# A minibinder for a DUF2283 domain-containing protein

How can a helical binder cover a surface where carboxylates lie among aromatic and aliphatic side chains? Burying the nonpolar groups is favorable, but stripping water from an acid is costly unless a polar partner takes its place. This is the problem posed by the strands and loops of a DUF2283 domain-containing protein from Actinomycetes.

Target sequence: MFIEARIPLVCSYDSDADAAYIYLDHPIPAGAAEQLVPFEPEDGMFNLDLNADGHVLGVEIIGARKYLPPALLQAILAQSQDTNE

Starting minibinder, 93 residues: SPALRRLVRAAAREALAKVLEAKGETISDEKFDEYVEAIVNAVMEEVAREGLDQAREIRRAQTAKAHRRGIIEDEDLVLFSRTVRDVFEAAKQ

In silico complex, binder last:
Amino acid sequence: MFIEARIPLVCSYDSDADAAYIYLDHPIPAGAAEQLVPFEPEDGMFNLDLNADGHVLGVEIIGARKYLPPALLQAILAQSQDTNE
Amino acid sequence: SPALRRLVRAAAREALAKVLEAKGETISDEKFDEYVEAIVNAVMEEVAREGLDQAREIRRAQTAKAHRRGIIEDEDLVLFSRTVRDVFEAAKQ
């Protein structure tokens, strides 16, 4: 069975570091990330944070100006979405 | 720990030198030292934290700080982040 849904997610972007974070669980409790799985494309570094059970807590995208779809980055910058915890 | 900071600095100098050589670039001794100290500061603050999520946030914040201070440029942001991580991993050994 294929299912499609609209799920609002918390995202952050630090323009000084060119680093975005897409939360799959928010907030992430301190110390919950027990494993980091990196992928390093040209001019980027992406990191998956995993908890002790192997669930993906979030995705860090360093090099976000290059690697995030422009529509998503613009939506984050506009802060027109719900950004409160 | 002053002893740990000296080890981290040595690792940072070696890592940065290798990256610059691989890119075929040279920079002034002053710029090199500033870059190294930015790496050292980031690693030392990251080491002071427990948990990978806290360490990640410190690395991001230190990268942003170095950029705002003009120590690194836009095109160096990924390189700086990777270098800090590599030096941090070496320091954990």
């Amino acid at each position: 069975m294929f299912i499609e849904a609209r799920i609002p997610l918390v995202c952050s972007y630090d323009s000084d570091a060119d680093a975005a974070y897409i939360y799959l669980d928010h907030p992430i409790p301190a110390g919950a990330a027990e494993q980091l799985v990196p992928f390093e494309p040209e001019d980027g570094m992406f990191n998956l944070d995993l908890n002790a059970d192997g669930h993906v807590l979030g995705v860090e995208i360093i090099g976000a100006r290059k690697y995030l779809p422009p529509a998503l980055l613009q939506a984050i910058l506009a802060q027109s979405q719900d950004t409160n915890e | 720990s002053p002893a740990l900071r000296r080890l981290v600095r040595a690792a940072a100098r070696e890592a940065l030198a290798k990256v610059l050589e691989a890119k075929g670039e040279t920079i002034s001794d002053e710029k090199f030292d500033e870059y190294v100290e930015a790496i050292v500061n980031a690693v030392m603050e990251e080491v002071a934290r427990e948990g990978l999520d806290q360490a990640r946030e410190i690395r991001r914040a230190q990268t942003a700080k170095a950029h705002r201070r003009g120590i690194i440029e836009d095109e160096d942001l990924v390189l700086f982040s990777r270098t800090v991580r590599d030096v941090f991993e070496a320091a954990k050994q």

The binder meets the target with helices 3 and 4 and the loop before helix 3. Every structure and outcome here is computed rather than measured. Each step mutates the parent sequence, meaning the best design so far, and is compared with it.

Step 1. The R59I and A64V variant is predicted to lose affinity. In the parent sequence, Arg59 only grazes target Met45, Asn47 and Glu60, while Ala64 rests against target Asp16. The variant cannot be placed reliably. Branched nonpolar side chains may suit these acidic surroundings poorly, and neither is kept.

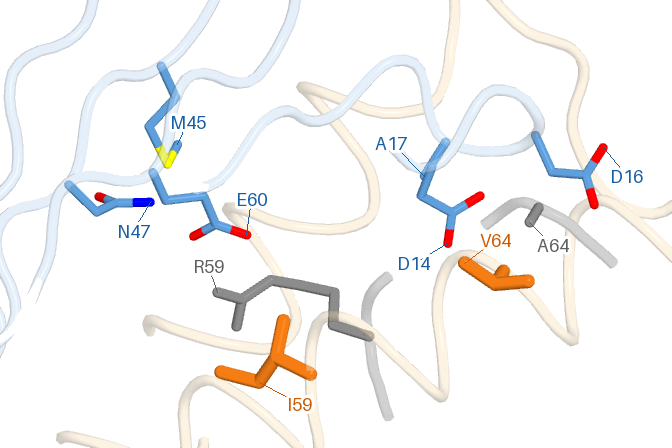
R59I and A64V near target Asp16, Met45, Asn47 and Glu60, with old side chains gray, new ones orange and target residues blue. Each close-up shows one of several predicted models, with close polar atoms joined by dashes; some don't hold up in repeat predictions, and the text doesn't count them.

Step 2. With T63V and V78T, the binder appears in the model to bind less tightly. Binder Thr63 touches target Ala17, and binder Val78 lies against target Asp43, Gly44 and Ile62. The mutations nearly preserve shape, which suggests that the placement of hydroxyl and methyl groups matters, though no dependable complex emerges. Both are dropped.

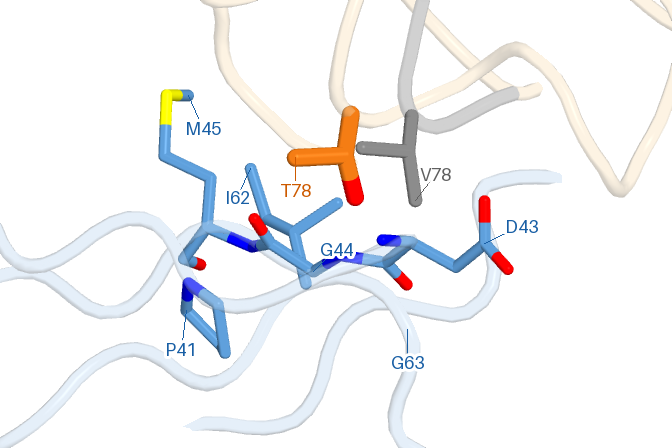
V78T overlaid on the parent's pose, near target Asp43, Gly44 and Ile62.

Step 3. Per the model, binding after Q54Y and V78Y moves downward. Binder Gln54 only brushes target Ala30, whereas binder Val78 is already packed against the target, where a tyrosine ring may not fit. The new contacts are uncertain, and the parent sequence stands.

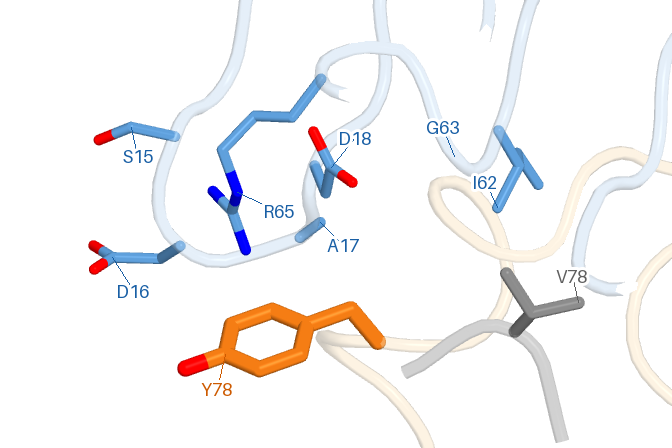
V78Y overlaid on the parent's pose, near target Asp18, Ile62 and Arg65.

Step 4. Under A64N and R68N, predicted binding is worse. Binder Ala64 and Arg68 both touch target Asp16, the arginine forming a salt bridge. Short, neutral asparagine cannot replace that charge, a plausible cost in a variant with no settled pose. Neither mutation is retained.

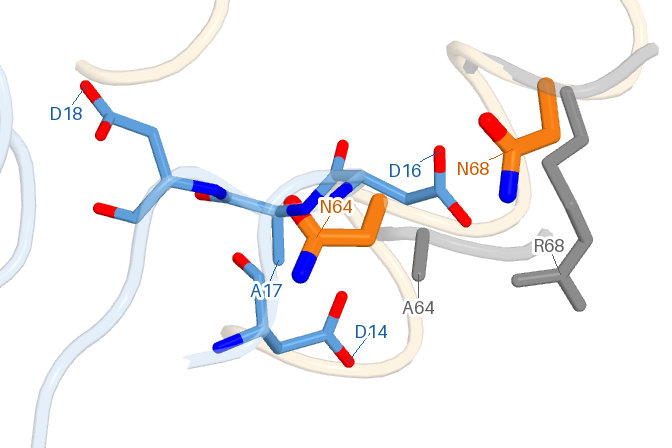
A64N and R68N overlaid on the parent's pose, near target Asp14, Asp16 and Asp18.

Step 5. The Q54L and V78T variant is expected to lose affinity, and is discarded. Its placement is unresolved. This second loss involving binder Thr78 hints that a hydroxyl is unwelcome beside target Ile62, although another mutation accompanies it each time.

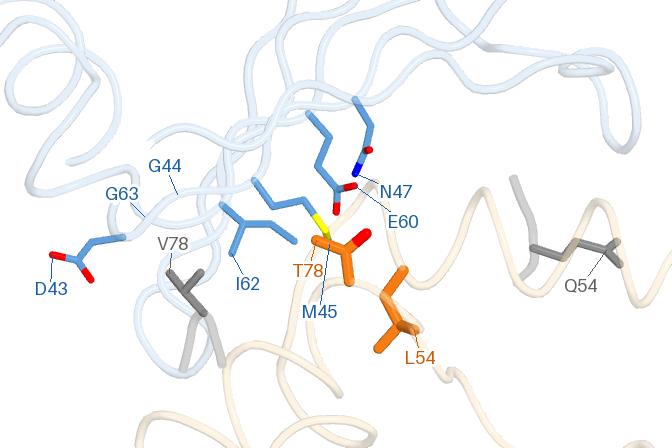
V78T and Q54L overlaid on the parent's pose, with target Gly44, Met45 and Ile62.

Step 6. With R56K and S81H, the modelled binder holds less tightly. Binder Arg56 lies against target Tyr21 and Glu60 and pairs with target Asp49, while binder Ser81 meets target Ile62. Lysine keeps the charge but lacks the flat guanidinium, and histidine adds bulk. Without a reliable pose, either could be responsible, and both are dropped.

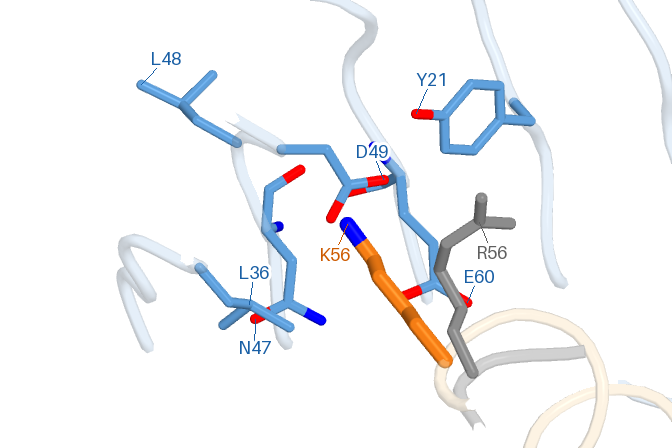
R56K overlaid on the parent's pose, near target Tyr21, Asp49 and Glu60.

Step 7. Computed binding after R59A and S81L moves downward, leaving the parent sequence in place. Alanine trims a lightly engaged arginine, and leucine, like histidine before it, may crowd target Ile62. The variant's geometry is too uncertain to confirm this.

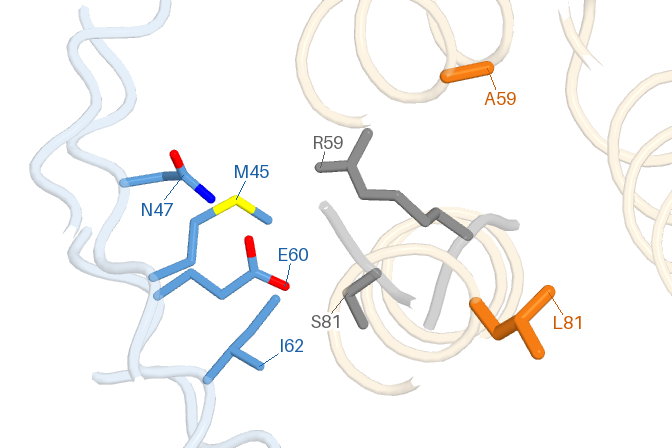
R59A and S81L overlaid on the parent's pose, near target Met45, Glu60 and Ile62.

Step 8. Under R56H and D74E, predicted binding is better, and both enter the parent sequence. Binder His56 gives up the salt bridge to target Asp49 but touches target Tyr23 as well as Tyr21 and Glu60. Binder Glu74 loses the aspartate's bridge to target Arg65 and approaches the like charge of target Asp18, so ring packing against the tyrosines seems the likelier benefit. Elsewhere, binder Leu52 releases the target, binder Gln54 engages target Ile28 and Pro29, and binder Arg85 reaches target Leu36.

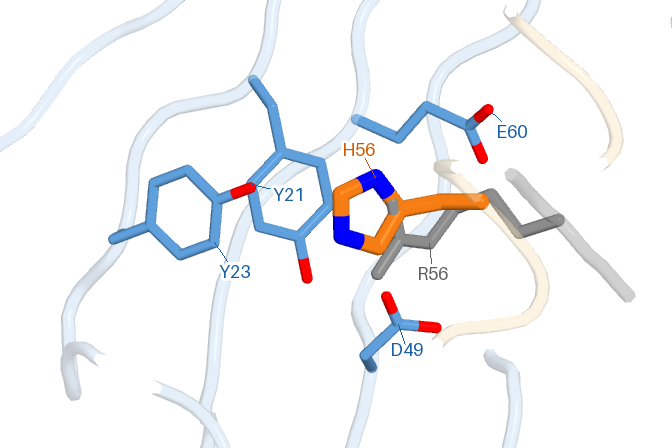
R56H with target Tyr21, Tyr23, Asp49 and Glu60.

Step 9. The G51L and R85W variant is predicted to lose much affinity, and is set aside. Binder Arg85 touches target Leu36 and Met45, pairs with target Glu40 and hydrogen-bonds to target Asn47. Tryptophan cannot do all of this, and replacing binder Gly51 may strain its loop. No trustworthy pose is found.

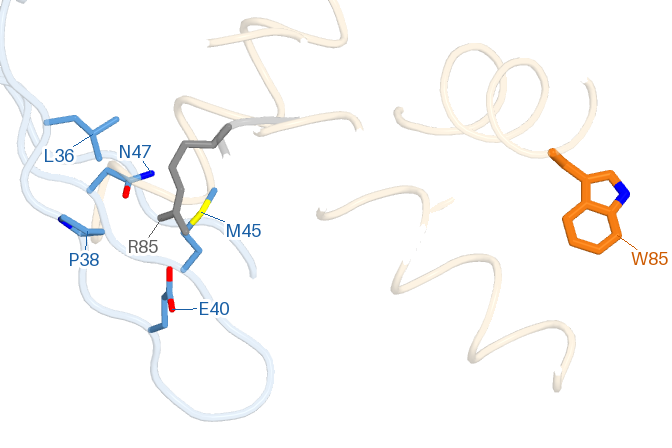
R85W overlaid on the parent's pose, near target Leu36, Glu40, Met45 and Asn47.

Step 10. With V78L and R82Q, the binder appears in the model to bind far less tightly. Binder Arg82 lies along target Glu40 and Met45 and hydrogen-bonds to the target backbone at Pro41 and Gly44. Glutamine probably cannot span these partners, and leucine may overfill the valine's space. The new contacts are unresolved, and neither mutation is kept.

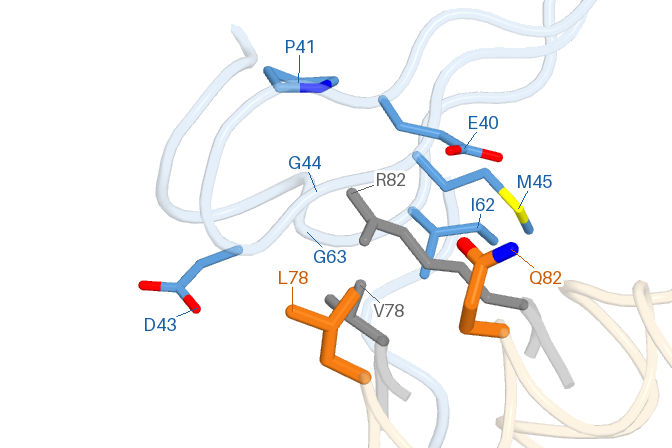
V78L and R82Q overlaid on the parent's pose, near target Glu40, Pro41, Gly44 and Ile62.

Step 11. Per the model, binding after H56K and R59L falls sharply, so the parent sequence stands. Binder Arg59 by now forms a salt bridge with target Glu60, which leucine cannot make, and lysine removes the ring beside the target tyrosines. Either loss could explain why no clear complex emerges.

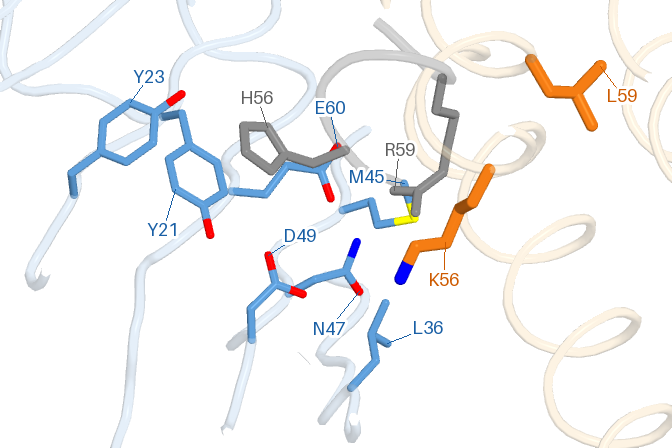
H56K and R59L overlaid on the parent's pose, near target Tyr21, Tyr23 and Glu60.

Step 12. Under H67A and L77M, computed binding is far worse, and both are rejected. Binder His67 hydrogen-bonds to the backbone of target Asp16, and binder Leu77 covers target Ala17. The variant's position is uncertain, but alanine cannot supply that bond, and flexible methionine may pack less firmly.

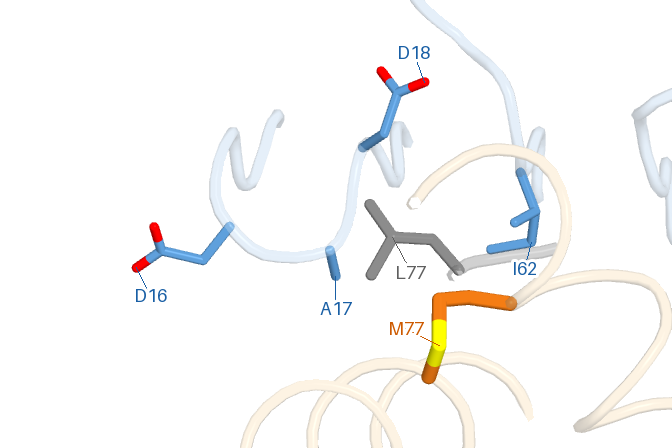
L77M overlaid on the parent's pose, near target Asp16, Ala17 and Ile62.

Step 13. The T63R and R68H variant is expected to lose affinity heavily. Arginine may be too large for the threonine's place against target Ala17, and mostly neutral histidine is a poor substitute in the salt bridge to target Asp16. No firm pose separates these explanations, and both mutations are dropped.

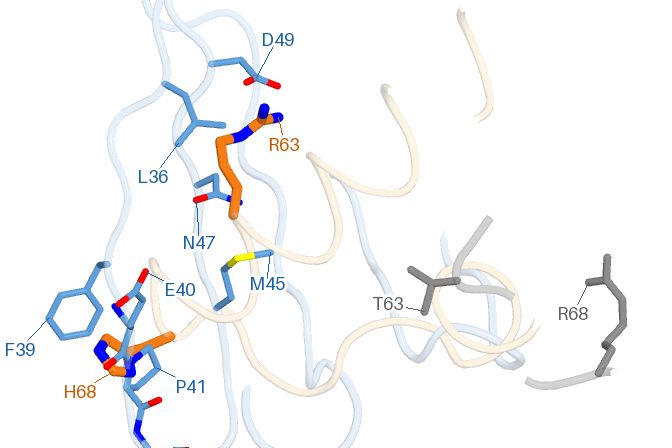
T63R and R68H overlaid on the parent's pose, with target Leu36, Glu40, Met45 and Asp49.

Step 14. With Y35H and D53T, the binder is predicted to bind far more tightly, and both are carried forward. Binder position 35, in helix 2, has no steady target contact before or after. Binder Asp53 has none by this stage, and Thr53 merely grazes target Ala30. Binder Arg82 gains a salt bridge to target Glu40 and binder Glu89 meets target Leu36, while some contacts of binder Gln54, His56 and Arg68 lapse. Removing a negative charge near an acidic target may help, but the contacts do not explain so large a gain.

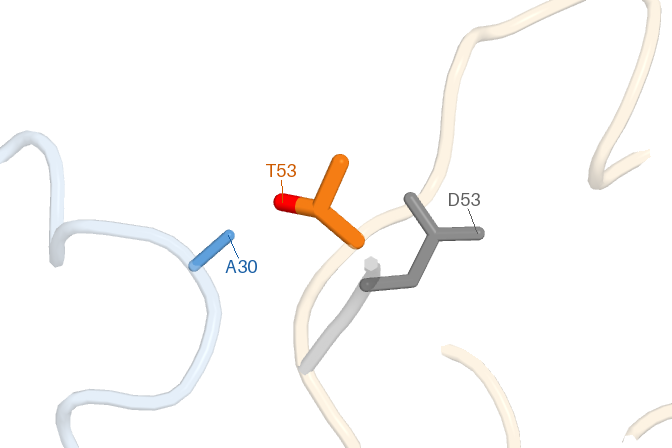
D53T beside target Ala30.

Step 15. Modelled binding after V84L moves upward, and the mutation joins the parent sequence. Neither side chain at this helix 4 position steadily touches the target, so the effect is presumably indirect, perhaps through packing within the binder. Binder Thr53 settles against target Ala30, and binder Gln54 and Arg68 recover a backbone hydrogen bond to target Pro29 and packing against target Asp16, respectively. Binder Arg60 leaves target Ala19.

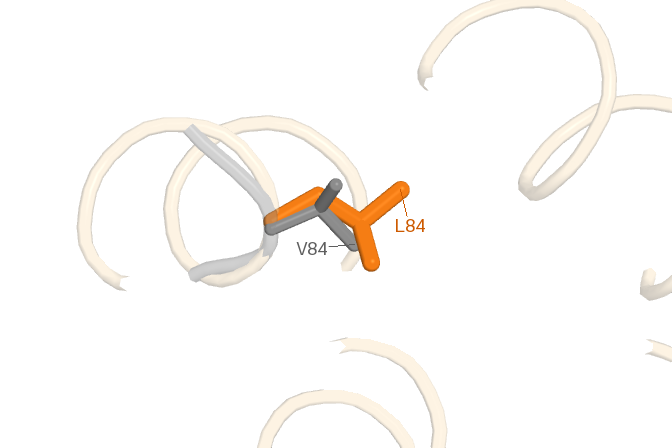
V84L, with no target residue close enough to be drawn.

Step 16. Under A55P and L79A, predicted binding is essentially unaffected, and the parent sequence is retained. These positions, in binder helices 3 and 4, make no lasting target contact in either form. Proline is probably tolerated because it falls at the start of its helix.

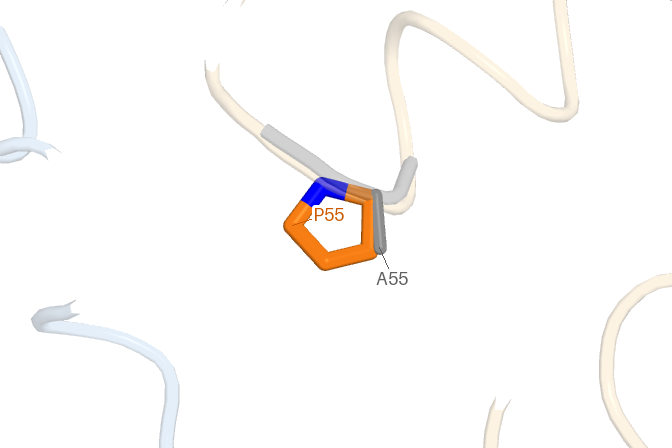
A55P, with no target residue close enough to be drawn.

Step 17. The R60W and E89R variant is predicted to suffer a large loss of affinity, and is discarded. Binder Arg60 forms a salt bridge with target Asp14, and binder Glu89 touches target Leu36. Tryptophan may leave the aspartate without a partner, but the pose is unreliable and the charge reversal could also contribute.

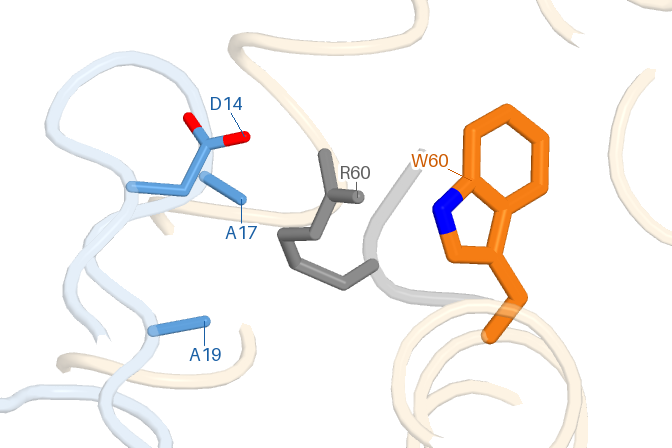
R60W overlaid on the parent's pose, near target Asp14, Ala17 and Ala19.

The best design is that of step 15. It carries Y35H, D53T, R56H, D74E and V84L, and is predicted to bind far better than the start, with a confidently modelled interface.

Final sequence: SPALRRLVRAAAREALAKVLEAKGETISDEKFDEHVEAIVNAVMEEVAREGLTQAHEIRRAQTAKAHRRGIIEEEDLVLFSRTLRDVFEAAKQ

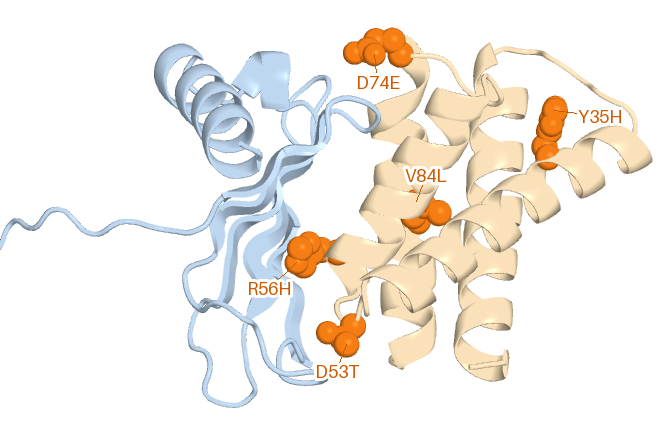
The final complex, with the target pale blue, the binder pale orange and side chains that differ from the start as orange spheres.

The predictions favor a binder that answers the target's acids with arginines: binder Arg59 with target Glu60, Arg60 with target Asp14, Arg68 with target Asp16, and Arg82 and Arg85 with target Glu40. In the final model, binder Glu74 also pairs with target Arg65, though it remains near target Asp18. Histidine suits binder position 56, against target Tyr21 and Tyr23, while binder Gln54, His67 and Arg82 supply hydrogen bonds to the target backbone. Compact residues at binder positions 63, 64, 78 and 81, with Leu77, fit the close approaches around target Asp16, Ala17 and Ile62.

The predictions disfavor variants that remove those five arginines, put lysine at binder position 56, enlarge the compact residues or make position 78 polar, although all of this evidence comes from paired mutations. Positions with little or no target contact also deserve attention, since the largest predicted gain arises there.